# Designing a minibinder for a SKP1-like protein

Target, a SKP1-like protein from Solanaceae: MLILQSSDKNEFEIEQSIVIQPGTIKNMVEDDFTFIPLSNIDIETLIKIIEYMKKHAEKTDSKEEDIKEFNKDFVKKTLNELFVLVLAANYLHINSLMKLLCQSIADRVNDKTPEAIRNIFNITYDFTPEKGKDY

Starting binder, 82 residues: SENERPLRVFNPDLKNMLEAFVKVAKKLDPILDDEKIRKQMKEIMRRMYKFFGKETLEELKKMLKEKGADENVKLVEEVMSE

Computed backbone of the complex, before any changes:
């Protein structure tokens, strides 16, 4: 079992088999580290990365179709969230996640007018301090 | 990239990530006068600095200049001067 610590000091206990794919974490595990501080990755980003890694570590015969559907749902995020995730995935050397995120970002903007892109960006920026809002 | 030094900066996956970012930055460049978009792009660049260091932002600036994304070049320069 490993402990991953986010930049805001939240800790997650996770099985090594789930996190052995990321090159950065794999190298630390090979050096016998069991506590892995991720000083550049906040809790909200880390949770999403853990969800991705858990799903992709599952062993099932229908895994390819399940992964396809998971990936489609996983990228239903704001453009800003996708950028934050791709930076973290690159830092952690999770190549499959980085490729998925970069493709999704490109798909979001390839055939869109500047006004459509403005709307996509602005939907996610509106995290005002209003309680109970979901933007 | 060229004669870049640190292993983290010279990572080919880092270059691919920068290229993905530059594609989006180029499309957003004409609308960077929107203050909210500008703030979010700048925050992503700050995170990029935090993850990968100043040399990565120098490479990003170079790539943005090559694509004519002049408003994003100004944003990178602002982040680098903080």

The target site was mostly helical, with a hydrophobic middle around F83 and L87, flanked by N90 and Y91 at one end and I117, R118 and F121 at the other. The binder met it with two helices and neighboring loops. All structures and binding effects here were computed, not measured, and may be mistaken.

Each step was compared with the working design, the best so far, and a swap was kept only if it did better.

## 1. D34→W

Binder D34, in the loop between the helices, lay against target R118 and formed a salt bridge with it. Tryptophan was predicted to impair binding. The variant could not be placed reliably on the target, so its contacts were unknown, though losing the charge partner of R118 was a plausible cause.

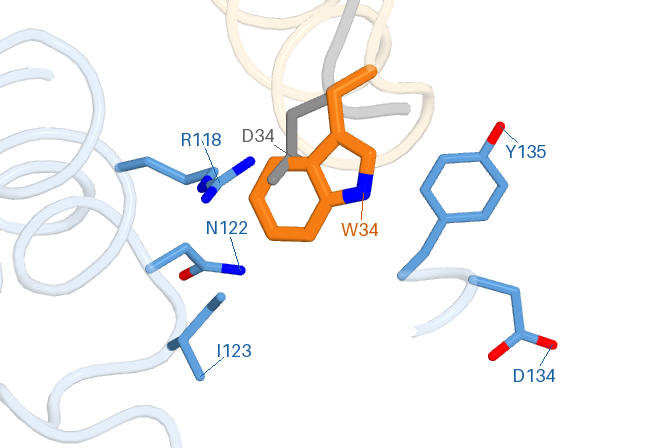
D34→W near target R118, with the old side chain gray, the new one orange and target residues blue. Here and below, any dashes link polar atoms that lie close in one sampled model; the description keeps to bonds found in a majority of the models.

## 2. N16→M

In helix 1, binder N16 had no consistent contact with the target. Methionine was expected to enhance affinity and entered the working design. It reached target M98, K99 and C102, probably because a long, flexible, nonpolar chain could cover surface that the short amide left unused.

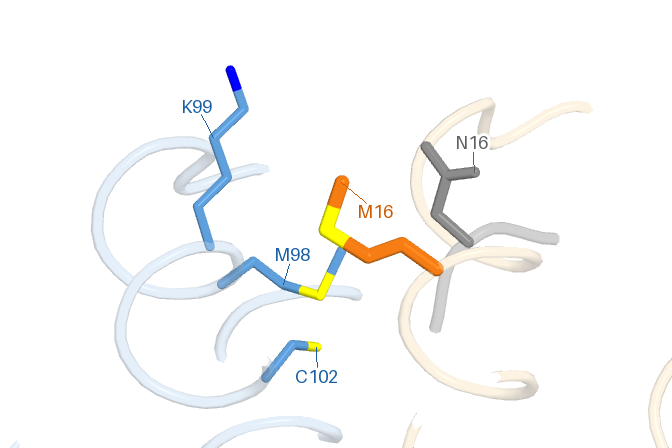
N16→M with target M98, K99 and C102.

## 3. D13→K

Binder D13, early in helix 1, shared a backbone hydrogen bond with target N90. This swap was predicted to impair binding. Lysine kept the bond and touched target N95 and M98, but brought its positive charge near target K99, where repulsion may have outweighed the packing.

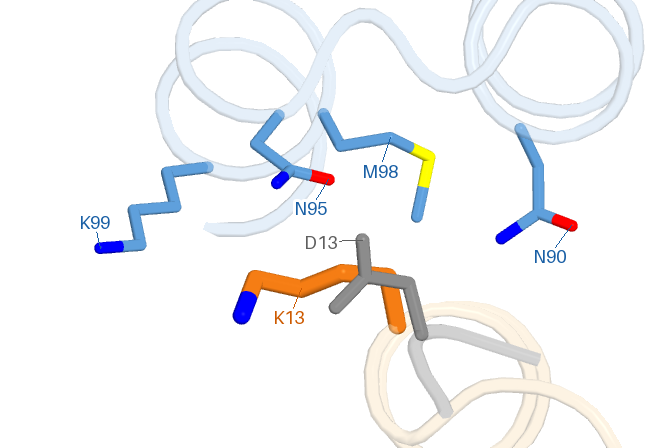
D13→K among target N90, N95, M98 and K99.

## 4. F51→M

In helix 2, binder F51 rested against target N40, I41, L87, A88 and Y91. Methionine was predicted to improve binding and joined M16 in the working design. It retained only target N40, L87 and Y91, while binder K36 gained contact with target N122. A flexible chain may have fitted more comfortably than the ring, although the contacts alone did not explain the gain.

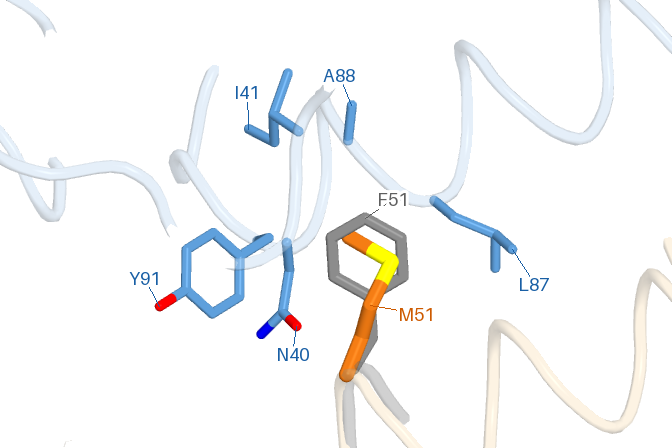
F51→M with target N40, I41, L87, A88 and Y91.

## 5. I31→L

Binder loop residue I31 sat against target P114 and R118. Expected affinity stayed about the same with leucine, so I31 remained. Leucine touched the same residues, suggesting that nonpolar bulk mattered more here than the position of the branch.

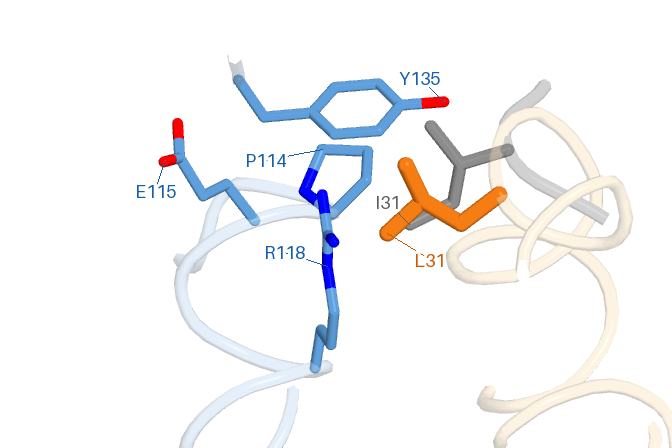
I31→L beside target P114 and R118.

## 6. L28→Y

Binder L28, late in helix 1, contacted target I117. Tyrosine was expected to reduce affinity, even though it extended to target L79 and F121 as well. Its larger ring and polar hydroxyl may have been hard to accommodate among these hydrophobic side chains.

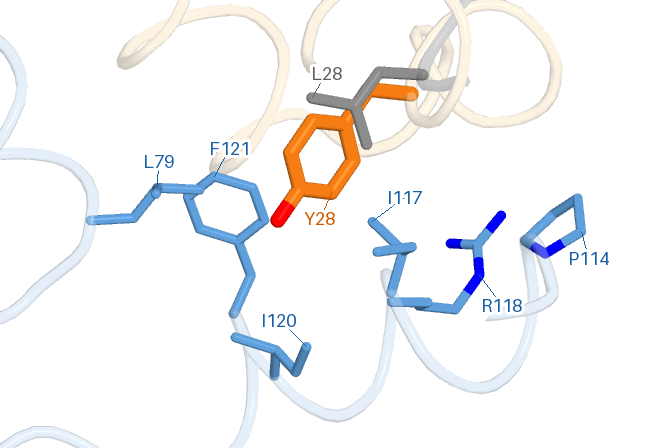
L28→Y near target L79, I117 and F121.

## 7. D13→G

In the current working design, binder D13 touched target M98 besides making its backbone hydrogen bond with target N90. Glycine left predicted binding essentially unchanged and was not adopted. The M98 contact disappeared, but the bond survived. Together with step 3, this suggested that the side chain was dispensable, whereas a positive charge was unwelcome.

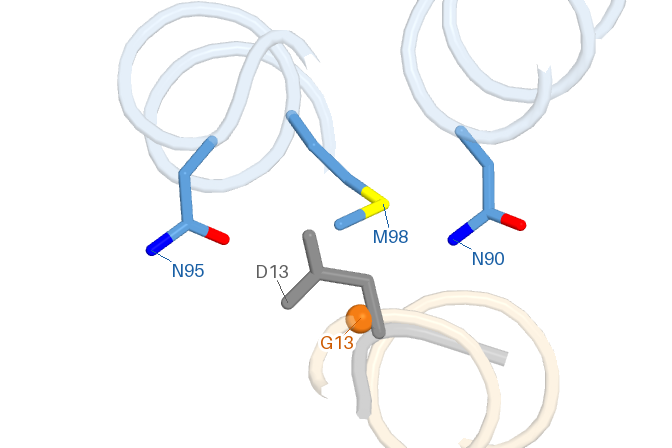
D13→G with target N90, N95 and M98.

## 8. V24→L

From helix 1, binder V24 packed against target F83 and V109. The prediction for leucine was impaired binding. It kept F83 but traded V109 for target F121, so the longer chain may have overshot a space suited to valine.

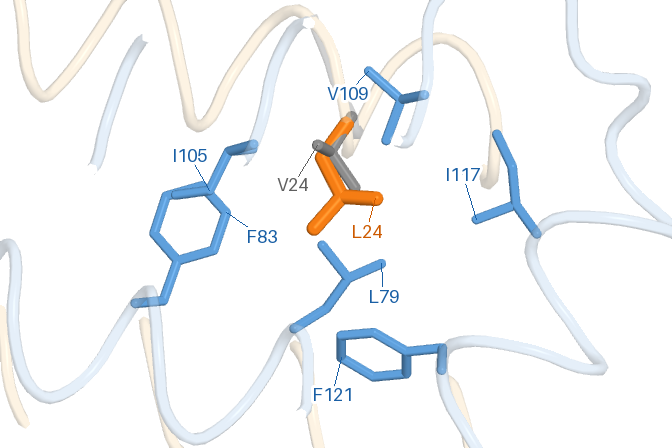
V24→L among target F83, V109 and F121.

## 9. K27→P

Binder K27, in helix 1, lay along target V109 and I117 and hydrogen-bonded to the backbone of target K112. Proline was expected to reduce affinity. Only the I117 contact remained. Proline lacked both the reach and the amino group of lysine, and may also have strained the helix.

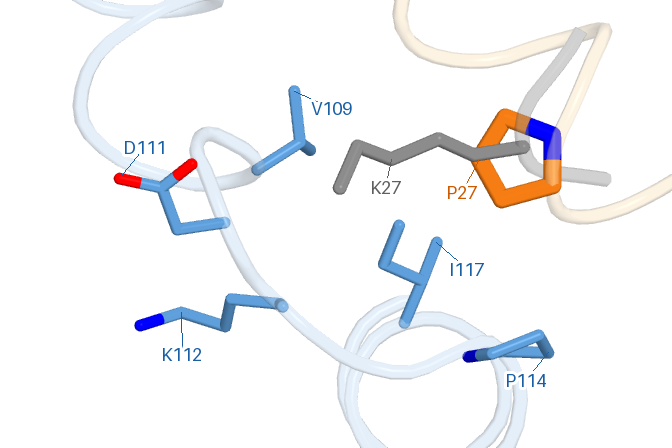
K27→P with target V109, K112 and I117.

## 10. R47→V

Binder R47, in helix 2, leaned on target V84 and L87. Valine was predicted to impair binding severely. It still touched both, but in helix 1, binder M16 lost target C102 and binder K23 lost target A106 and V109. A short, β-branched residue may have unsettled the helices, though the local contacts did not account for so large an effect.

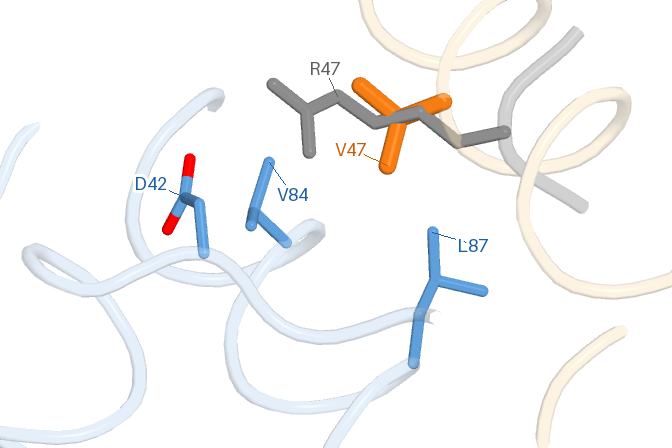
R47→V near target D42, V84 and L87.

## 11. F21→L

The ring of binder F21, in helix 1, met target F83. With leucine, affinity was expected to fall. The contact persisted, but a smaller aliphatic group probably matched the aromatic partner less well.

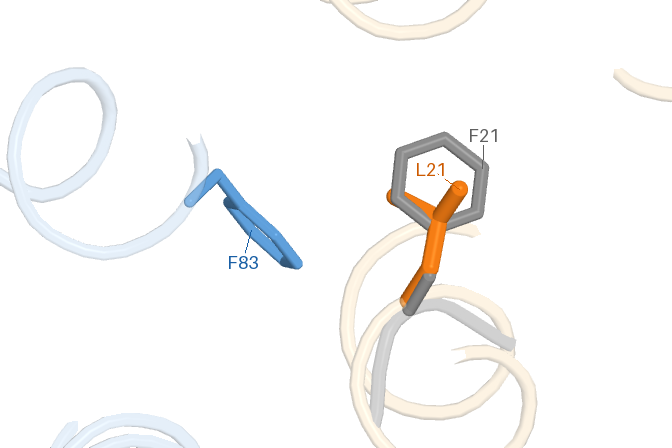
F21→L beside target F83.

## 12. A20→L

Binder A20, in helix 1, faced target C102. Leucine was predicted to impair binding. It added target I105 and A106, yet binder M16, one turn away, lost target M98, K99 and C102. The extra bulk apparently displaced the contacts gained in step 2.

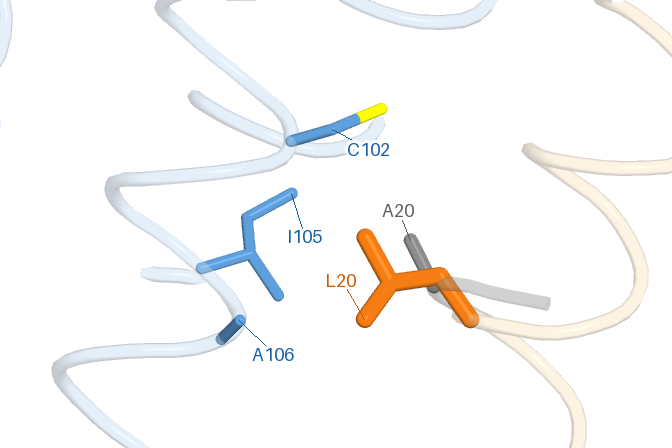
A20→L with target C102, I105 and A106.

## 13. F21→M

This step returned to binder F21 and its contact with target F83. Methionine was expected to reduce affinity sharply. Like leucine, it still touched F83, so the contact itself could not explain the loss. Both results pointed to a need for a broad, rigid ring.

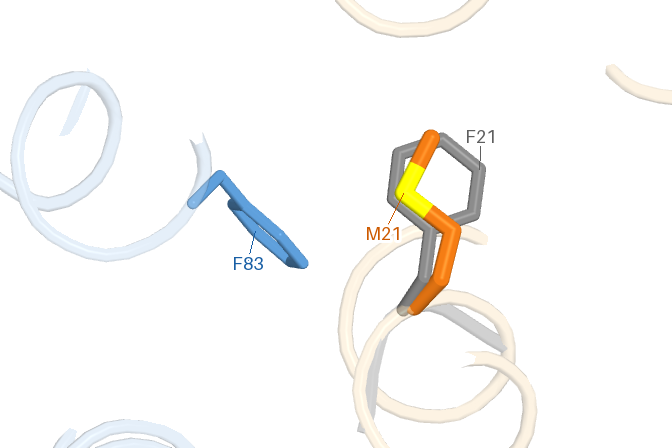
F21→M beside target F83.

## 14. Q40→L

In helix 2, binder Q40 rested on target F121. Predicted binding was impaired by leucine. It kept F121 and added target N80, while binder K27 lost its packing against target V109 and binder K36 lost target N122. A polar side chain may have suited this edge of the site better.

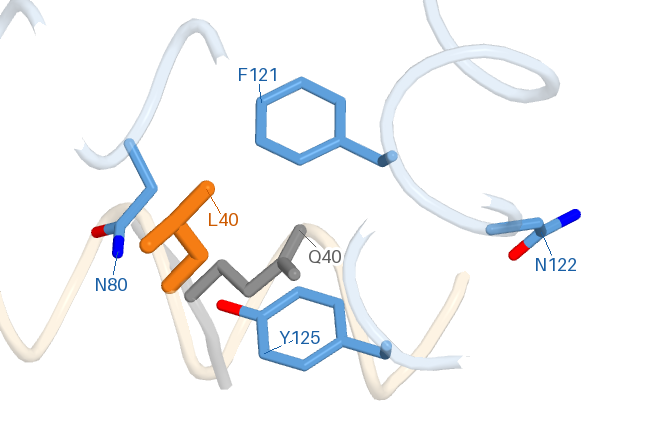
Q40→L with target N80, F121, N122 and Y125.

## 15. F52→L

Binder F52, in helix 2, covered target L87, N90 and Y91. Leucine was expected to reduce affinity. It only grazed L87 and N90, and binder D13 and M17 both lost their contacts with N90. The ring had probably helped seat helix 1 as well as filling its own space.

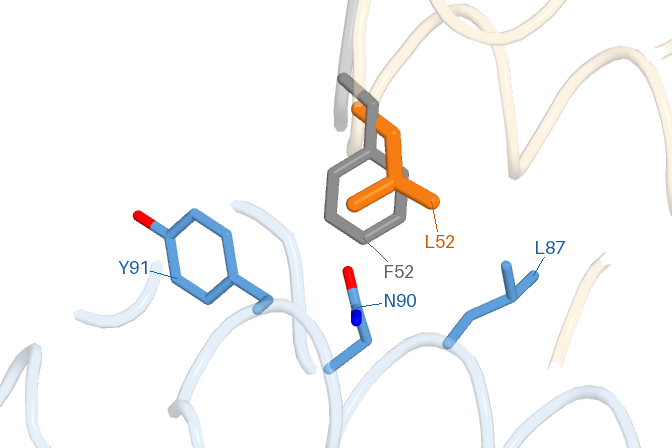
F52→L with target L87, N90 and Y91.

## 16. L14→S

Near the start of helix 1, binder L14 hardly reached target N90. Serine was predicted to improve binding and was carried forward. It hydrogen-bonded to N90 through both backbone and side chain, while the bond from binder D13 disappeared and binder A20 gained target I105. A small hydroxyl group likely complemented the asparagine amide better than a hydrocarbon chain did.

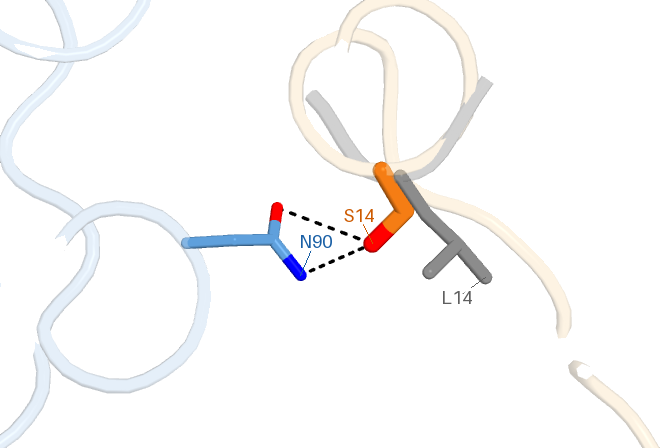
L14→S beside target N90.

## 17. F52→H

Binder F52 still lay against target L87, N90 and Y91. Histidine made little difference to expected affinity, and F52 stayed. The new ring packed against N90 and Y91 and hydrogen-bonded to N90 and the L87 backbone. These bonds may have offset lost hydrophobic packing. Set beside step 15, the result suggested that a flat ring mattered here.

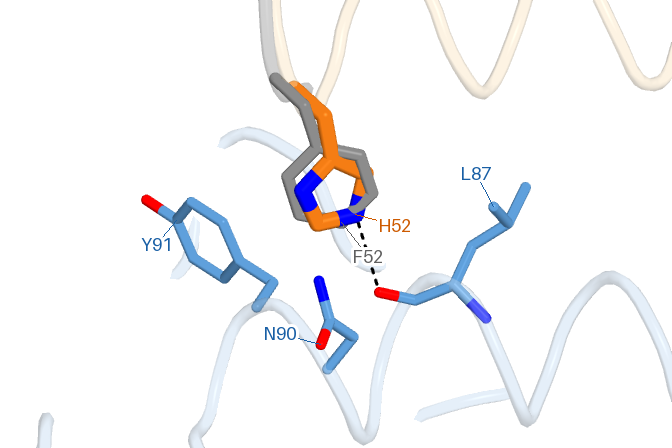
F52→H with target L87, N90 and Y91.

## The final design and what the target favors

The best design carried L14→S + N16→M + F51→M. It was predicted to bind far better than the starting binder, with a confidently modelled interface.

Final binder: SENERPLRVFNPDSKMMLEAFVKVAKKLDPILDDEKIRKQMKEIMRRMYKMFGKETLEELKKMLKEKGADENVKLVEEVMSE

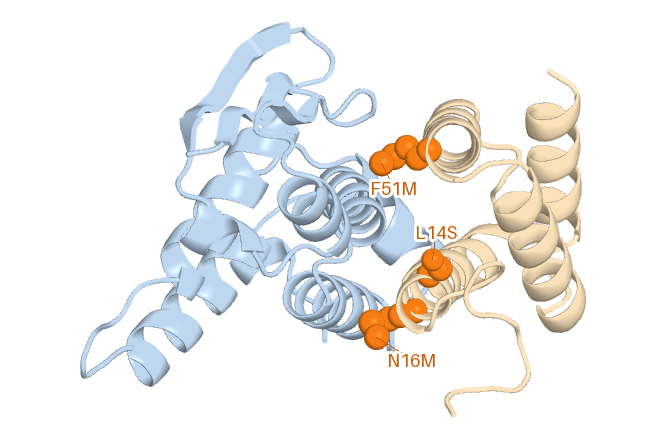
The whole final complex, with the target pale blue, the binder pale orange and side chains that differ from the start as orange spheres.

The predictions favored a closely fitted hydrophobic center. Binder position 21 needed its aromatic ring against target F83, and position 52 a ring near target N90 and Y91, either phenylalanine or histidine. Methionine suited binder position 16, over target M98, K99 and C102, and position 51, against target L87 and Y91. Binder A20, V24 and L28 were better left at their original size, while position 31 accepted isoleucine or leucine. Binder M17, M41, I44 and M48 also lined the interface but were not tested.

Around this center, the predictions favored polar binder residues: serine at 14 for target N90, lysine at 27 for the backbone around target K112, aspartate at 34 for target R118, glutamine at 40 by target F121 and N122, and arginine at 47 along target V84 and L87.

They argued against a positive charge near target K99, proline at binder position 27, extra bulk at 20, 24 or 28 and, most strongly, methionine at 21 or valine at 47. Touching more target residues did not by itself improve predicted binding, especially when neighboring contacts were lost in exchange.